A two-helix minibinder against the helicase DExH12

The starting design is a 68-residue minibinder with two helices, modelled against the DExH-box ATP-dependent RNA helicase DExH12 from lamiids. The target sequence may represent just one domain.

Target: MQMGGGIDDDEEQGSQRGNDLNVQDIDAYWLQRKISQAYDQNIDPQQSQKLAEEVLKILAEGDDREVETKLLVHLQFDKFSLIKYLLQNRLKVVWCTRLARAEDQEKRKEIEEEMMGLGPDHAAILEQLHATRATAKERQKNLEKSIREEARRLKDETGGDGDASVAS

Starting design: SEEEKEEILDNVREAHSKFAKRVNKKLDEIEKIDKSEEVKKEAKEIREKVQKILLKKLDEVYKLLFNQ

In silico complex, binder last:
């Protein structure tokens, strides 16, 4: 019995065209790791970091045809699967990496404001990032509320308050 | 259709990748055996020429498919 790799691969049928990239997976070093994986870990960390910086700069500007051409030359026509994946997830890679590399909250806010000014595709990426944080925060808030209510309920049961105003 | 045109481009891209990989592998083997500056220079020139040819062919296929 397979787990997670079974019949629910409909969303991954376009894996050769690029999978949906989870924005939460993109930290400051995600692109470097992807490049290292494409070279089967046979590239030293300094070279993979340098290549990641060059790839990121290429992805940041130009139309998709220009970017494809530059990436093909940079990767010597050797890593087409990686190039296709990066192009299909171009906005997420560029902007989520910038956000992950922001040195403080003020810089992050500047980047987010820039994204909001660029259009709905950029705004959608921010919504995806914020939705996951909101869900986790809501879960913790609900847990804290539940604990307070149970503590209050225990107090009411032991106290046996006969006050008529306690008609809950 | 646009999906059929993109599939043709992908097939061309894949073929180019396989060809470039063969050329680079053979050049790597030659450079491992003969480390002279002359061989290194010629291998670099061949790599560059192959890249130019492949980019030109890819552009020609794109123009044919999209009438540009």
């Amino acid at each position: 019995m397979q787990m997670g790799g079974g019949i629910d691969d409909d969303e991954e049928q376009g894996s050769q065209r690029g999978n949906d990239l989870n924005v939460q997976d993109i930290d400051a070093y995600w692109l470097q790791r992807k490049i290292s994986q494409a070279y089967d870990q046979n590239i030293d960390p300094q070279q993979s970091q340098k290549l990641a910086e060059e790839v990121l700069k290429i992805l940041a500007e130009g139309d998709d045809r220009e970017v494809e051409t530059k990436l093909l030359v940079h990767l010597q026509f050797d890593k087409f699967s990686l190039i296709k994946y990066l192009l299909q997830n171009r906005l997420k890679v560029v902007w989520c990496t910038r956000l992950a590399r922001a040195e403080d909250q003020e810089k992050r806010k500047e980047i987010e404001e820039e994204m909001m000014g660029l259009g709905p595709d950029h705004a959608a990426i921010l919504e995806q990032l914020h939705a996951t944080r909101a869900t986790a925060k809501e879960r913790q808030k609900n847990l804290e509320k539940s604990i307070r209510e149970e503590a209050r309920r225990l107090k009411d049961e032991t106290g046996g308050d006969g006050d008529a105003s306690v008609a809950s | 259709s646009e999906e059929e045109k993109e599939e043709i481009l992908d097939n061309v891209r894949e073929a180019h990748s396989k060809f470039a990989k063969r050329v680079n592998k053979k050049l790597d083997e030659i450079e491992k055996i003969d480390k002279s500056e002359e061989v290194k220079k010629e291998a670099k020139e061949i790599r560059e020429k192959v890249q130019k040819i492949l980019l030109k062919k890819l552009d020609e296929v794109y123009k044919l498919l999209f009438n540009q």

The binder's helices close around the target's Phe77, a loop residue. His16 and Ala20 meet it from the first helix, and Gln51, Leu54 and Leu55 from the second, while Ser17 hydrogen-bonds to its backbone. Leu55 also rests against the target's Thr69 and Leu72.

On one flank, the binder's Asp10 forms a salt bridge with the target's Lys84, and Arg13 pairs with Glu68 while lying against Phe80. On the other, the target's Arg65 meets the binder's Asp59, Tyr62 and Gln68.

All structures and binding outcomes here are predictions, with no experimental measurements behind them. Each trial makes replacements in the template, meaning the best design so far, and is compared with it.

Problem: What does Val61Ala, late in the binder's second helix, do in trial 1?

Solution: Predicted binding is improved, and Ala61 joins the template. Neither valine nor alanine keeps a lasting contact with the target, so the contacts do not explain the gain. Alanine suits helices better than the β-branched valine, and may steady the binder's fold.

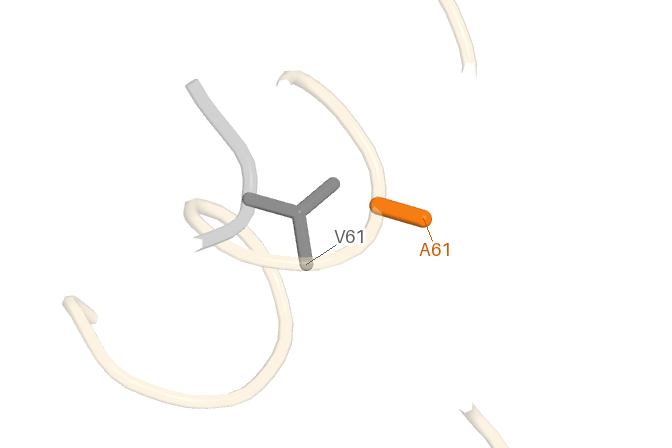
Val61Ala has no target residue near enough to draw; in the close-ups, old side chains are gray, new ones orange and target residues blue. These views use one predicted model apiece and draw its polar contacts as dashes; the description keeps to bonds found in a majority of the models.

Problem: How does Ala20Gly+Arg47Lys, with a replacement in each helix, fare in trial 2?

Solution: The pair is predicted to impair binding severely and is dropped. Ala20 sits against the target's Phe77 and Asp78, whereas Arg47 has no regular partner on the target. The variant cannot be placed reliably. Glycine removes a contacting methyl group and tends to loosen helices, making it the likelier cause, but the two effects cannot be separated.

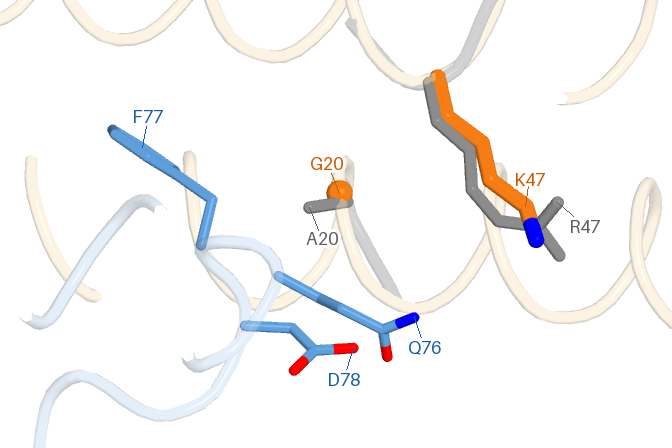
Ala20Gly+Arg47Lys, overlaid on the earlier design's pose, with the target's Gln76, Phe77 and Asp78.

Problem: What follows from Asn24Asp, in the first helix, in trial 3?

Solution: Predicted binding is greatly reduced, so Asn24 stays. In the template its amide hydrogen-bonds to the target's Asp78; with aspartate, no dependable pose emerges. Aspartate has almost the same shape but cannot normally donate that bond, and it probably repels the negatively charged Asp78.

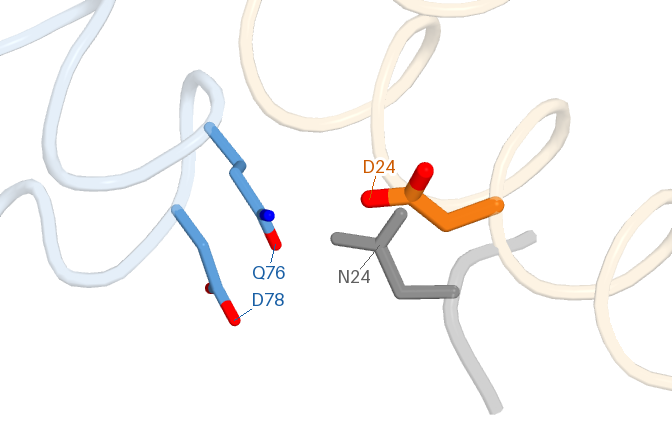
Asn24Asp beside the target's Gln76 and Asp78.

Problem: Trial 4 makes Asp10Ser, earlier in the same helix. What is the result?

Solution: The variant is expected to be a much weaker binder and is set aside. Asp10 forms a salt bridge with the target's Lys84, which a short, neutral serine cannot reproduce. Losing that attraction may contribute, though the variant's placement is too uncertain to confirm it.

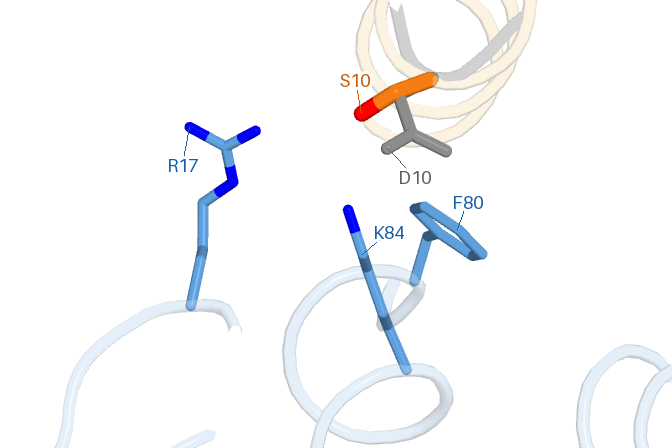
Asp10Ser, superimposed on the earlier design's pose, with the target's Arg17, Phe80 and Lys84.

Problem: How does Ser17Val+Leu54Tyr, again involving both helices, compare in trial 5?

Solution: Predicted binding is sharply reduced, and neither replacement is kept. In this template Ser17 only grazes the target's Phe77, Asp78 and Phe80, while Leu54 lies against Phe77. The variant has no trustworthy pose. Both new side chains are larger and could crowd the loop, and valine also lacks serine's hydroxyl. Either or both may be responsible.

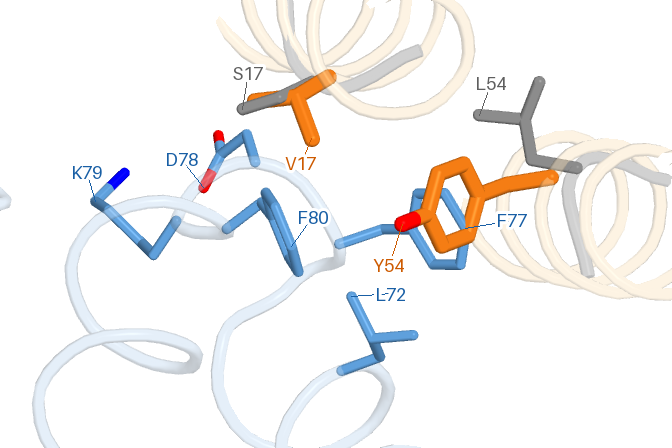
Ser17Val+Leu54Tyr, placed on the earlier design's pose, with the target's Leu72, Phe77, Asp78, Lys79 and Phe80.

Problem: What happens with Gln51Asp, midway along the second helix, in trial 6?

Solution: It is predicted to impair binding, and the template stands. Gln51 rests against the target's Gln76 and Phe77, but the aspartate variant's position is uncertain. A carboxylate is costly to shield from water and offers no hydrogen-bond donor, which may suit it poorly to this stretch of loop.

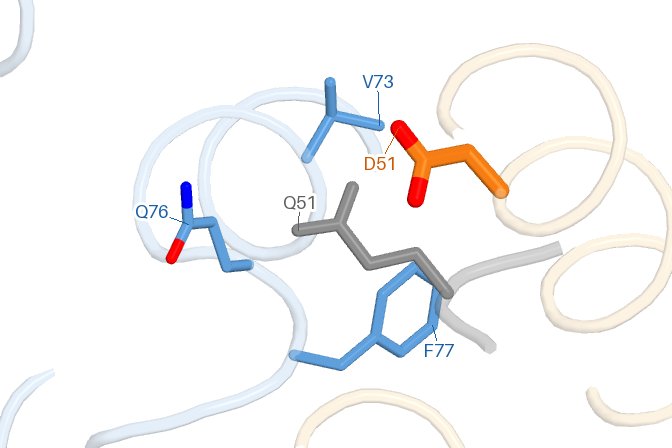
Gln51Asp with the target's Val73, Gln76 and Phe77.

Problem: And what does Gln51Asn do at the same position in trial 7?

Solution: Predicted binding is greatly improved, and Asn51 is carried forward. Where glutamine simply leans on Gln76 and Phe77, asparagine hydrogen-bonds to the target's backbone at Leu72 and Phe77 and still touches Gln76. Being one carbon shorter apparently puts the amide in the right place. Aspartate is equally short, so the comparison suggests that the neutral, hydrogen-donating group matters as well as the length.

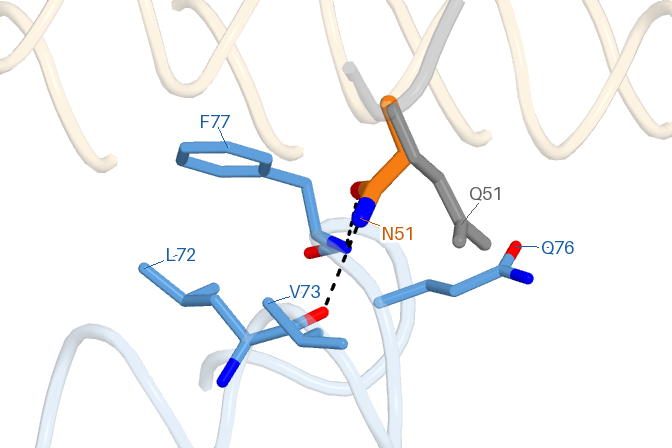
Gln51Asn, with the old binder overlaid on the new pose, near the target's Leu72, Val73, Gln76 and Phe77.

Problem: In trial 8, how does His16Leu in the first helix turn out?

Solution: This variant is expected to be a far weaker binder, so His16 remains. Histidine lies against the target's Phe77, whereas leucine only brushes it. The flat imidazole ring seems to fit that aromatic neighbour in a way that a branched aliphatic side chain does not, despite leucine's greater hydrophobicity.

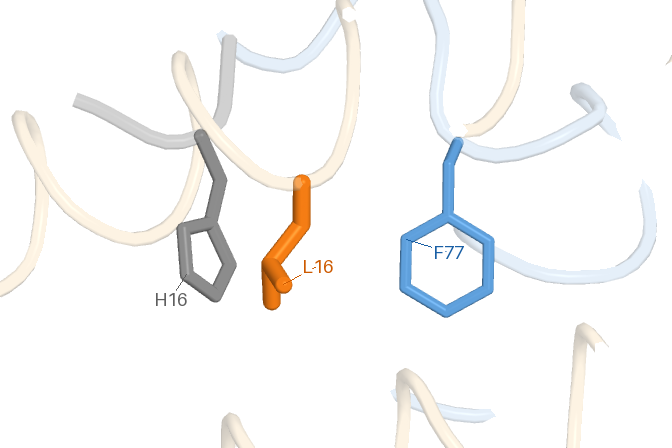
His16Leu next to the target's Phe77.

Problem: What is the effect of Leu54Gln, in the second helix, in trial 9?

Solution: Predicted binding is essentially unchanged, and the template keeps Leu54. Both side chains contact the target's Phe77. Glutamine's methylene groups may supply enough nonpolar surface to stand in for leucine, so this position appears to tolerate a polar tip.

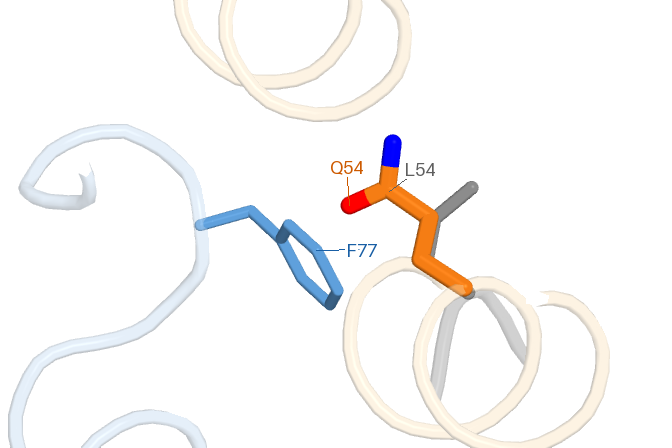
Leu54Gln alongside the target's Phe77.

Problem: Trial 10 moves one residue along, to Leu55His. How does it fare?

Solution: The replacement is predicted to impair binding heavily and is discarded. Leu55 nestles against the target's Leu72 and Phe77, and with histidine the complex cannot be modelled with any certainty. A rigid, polar ring is probably a poor match for this hydrophobic patch.

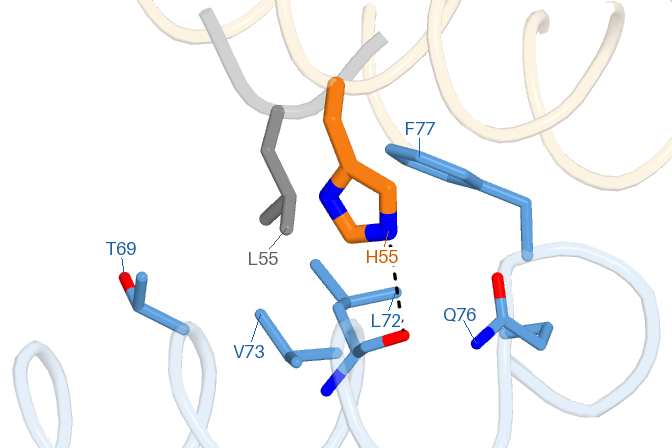
Leu55His among the target's Thr69, Leu72, Val73, Gln76 and Phe77.

Problem: What comes of Glu14Ile+Glu48Leu, which exchanges an acidic residue in each helix for a nonpolar one, in trial 11?

Solution: Predicted binding stays about level, and the pair is not adopted. Glu14 touches the target's Phe80, but Ile14 holds no lasting contact. Leu48, like Glu48, only skims the target's Gln76. Elsewhere, the binder's Asp10 regains its salt bridge to Lys84, which the current template lacks. These changes may offset each other or may simply matter little.

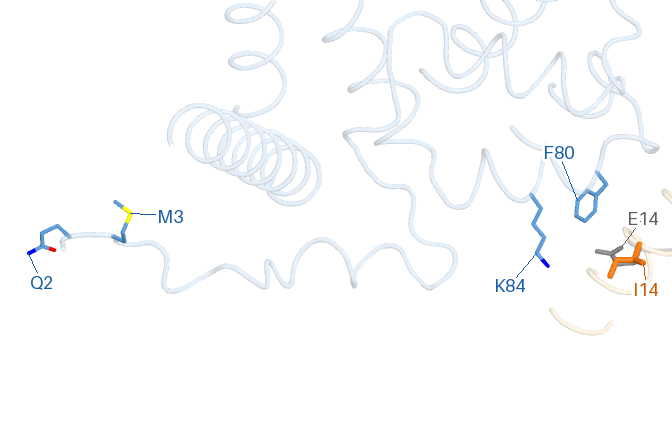
Glu14Ile with the target's Gln2, Met3, Phe80 and Lys84.

Problem: How does Glu48Asn+Leu55Ile, both in the second helix, compare in trial 12?

Solution: The variant is expected to be a stronger binder and becomes the template. Asn48 hydrogen-bonds to the target's Gln76, which glutamate scarcely reaches. Ile55 keeps leucine's contacts with Leu72 and Phe77 and adds Val73, perhaps because its branching fills the hydrophobic patch differently. Both changes could help, and neither is tested alone, so the credit belongs to the pair.

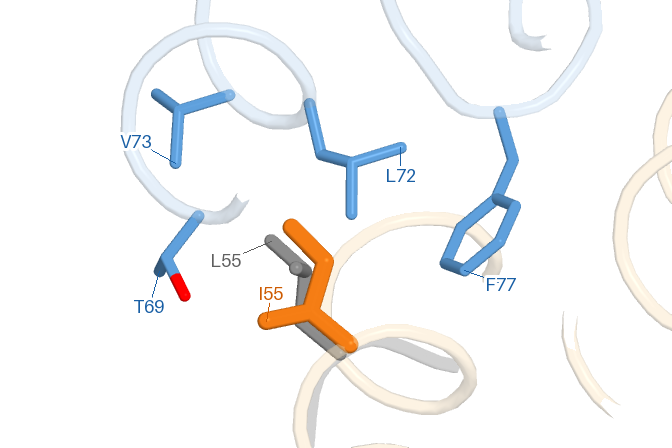
Leu55Ile with the target's Thr69, Leu72, Val73 and Phe77.

Problem: What does Ala15Gly, in the middle of the first helix, do in trial 13?

Solution: Predicted binding is strongly reduced, and Ala15 is retained. Alanine has no persistent contact with the target, yet the glycine variant has no reliable pose, so a lost contact is not the explanation. Glycine's flexibility may unsettle the helix that presents the binder's Arg13, His16 and Ser17.

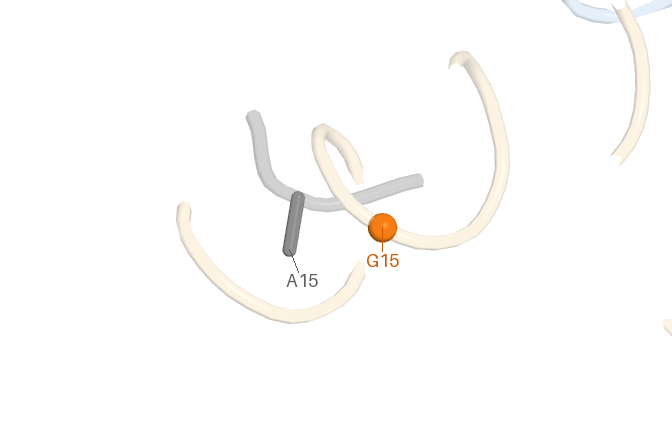
Ala15Gly, with no target residue close enough to appear.

Problem: Trial 14 reverses a charge in the first helix with Lys21Glu. What is the outcome?

Solution: Predicted binding is effectively unchanged, so Lys21 stays. Lysine and glutamate both lie against the target's Asp78. Repulsion might be anticipated, but the lysine makes no salt bridge to begin with, and a long side chain may be able to turn its charge toward water. Asp78 thus seems to tolerate an acid here better than at the binder's position 24.

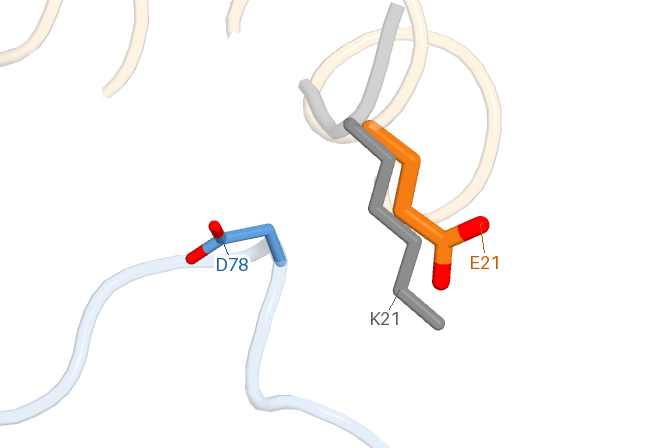
Lys21Glu beside the target's Asp78.

Problem: Trial 15 makes His16Leu in the current template. How does it fare in this background?

Solution: Once again it is predicted to impair binding severely, and it is rejected. Leu16 fails to maintain histidine's contact with the target's Phe77, and the binder shifts. Ile55 picks up Thr69, but Arg13 no longer lies against Glu68, Ala20 leaves Asp78, and Asn24 loses its hydrogen bond to Asp78. This suggests that His16 helps seat the whole first helix.

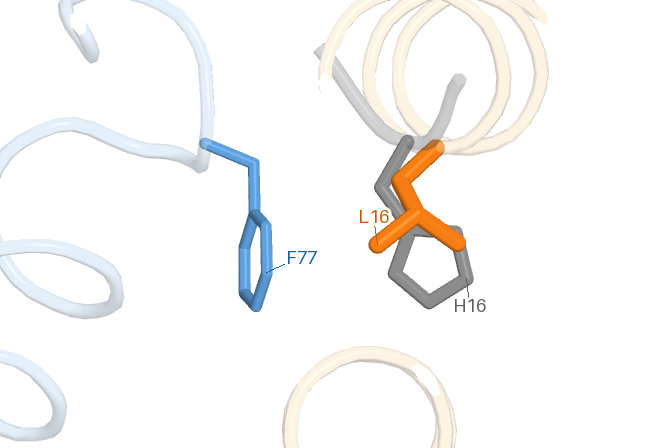
His16Leu and the target's Phe77.

Problem: What happens with Arg13Met, in the first helix, in trial 16?

Solution: Predicted binding is much reduced, and the template keeps Arg13. Arginine lies along the target's Glu68 and Phe80 and forms a salt bridge with Glu68. Methionine keeps Phe80 and reaches Leu72, but has no charge to pair.

Elsewhere, the binder's Asp10 bridges to Lys84, Asn51 leans on Phe77 and Ile55 reaches Thr69. However, Ala20 parts from Asp78, and the hydrogen bonds from Asn24 to Asp78 and from Asn48 to Gln76 disappear. The new contacts apparently cannot make up for the lost polar ones.

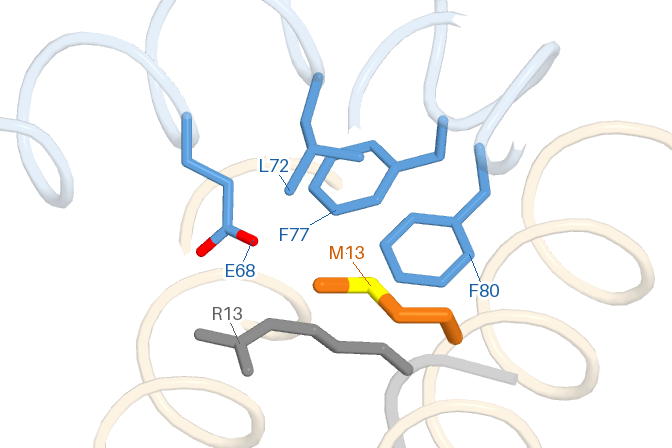
Arg13Met with the target's Glu68, Leu72, Phe77 and Phe80.

The best design overall is the template from trial 12, carrying Glu48Asn+Gln51Asn+Leu55Ile+Val61Ala. Its interface is modelled with confidence, and it is expected to be a much stronger binder than the starting design.

Final design: SEEEKEEILDNVREAHSKFAKRVNKKLDEIEKIDKSEEVKKEAKEIRNKVNKILIKKLDEAYKLLFNQ

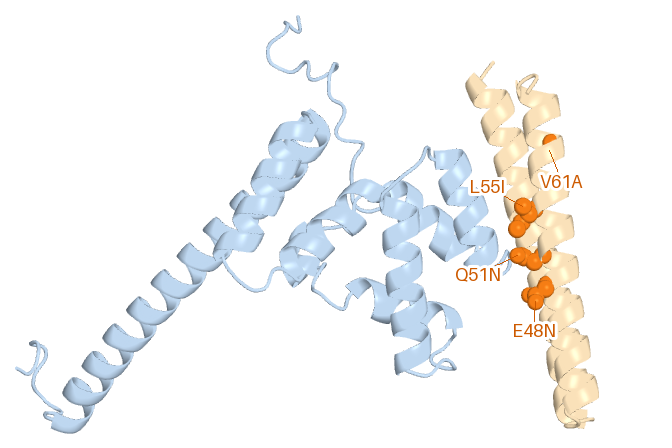
The whole final complex, with the target pale blue, the binder pale orange and the side chains that differ from the start as orange spheres.

The predictions favor a binder that closely surrounds the target's Phe77, here with His16, Ala20, Leu54, Ile55 and Leu58. Position 16 does better with histidine's ring than with leucine, and position 55 wants a branched hydrophobic side chain facing Leu72 and Val73. Position 54 also accepts glutamine.

Around that core, they favor small, neutral hydrogen-bonding side chains. Asn51, which binds the target's backbone in the model, gives the clearest gain. Ser17 meets the backbone of Phe77, Asn24 meets Asp78, and Asn48 meets Gln76. On the flanks, Arg13 pairs with the target's Glu68, while Asp59 and Tyr62 engage Arg65, although those last two positions are untested. Away from the interface, alanine is preferred to valine at 61.

The predictions argue against aspartate at 24 or 51, histidine at 55, methionine at 13 and glycine within the first helix, and against enlarging 17 and 54 together. They also favor aspartate over serine at 10, even though its salt bridge comes and goes and is absent from the final model.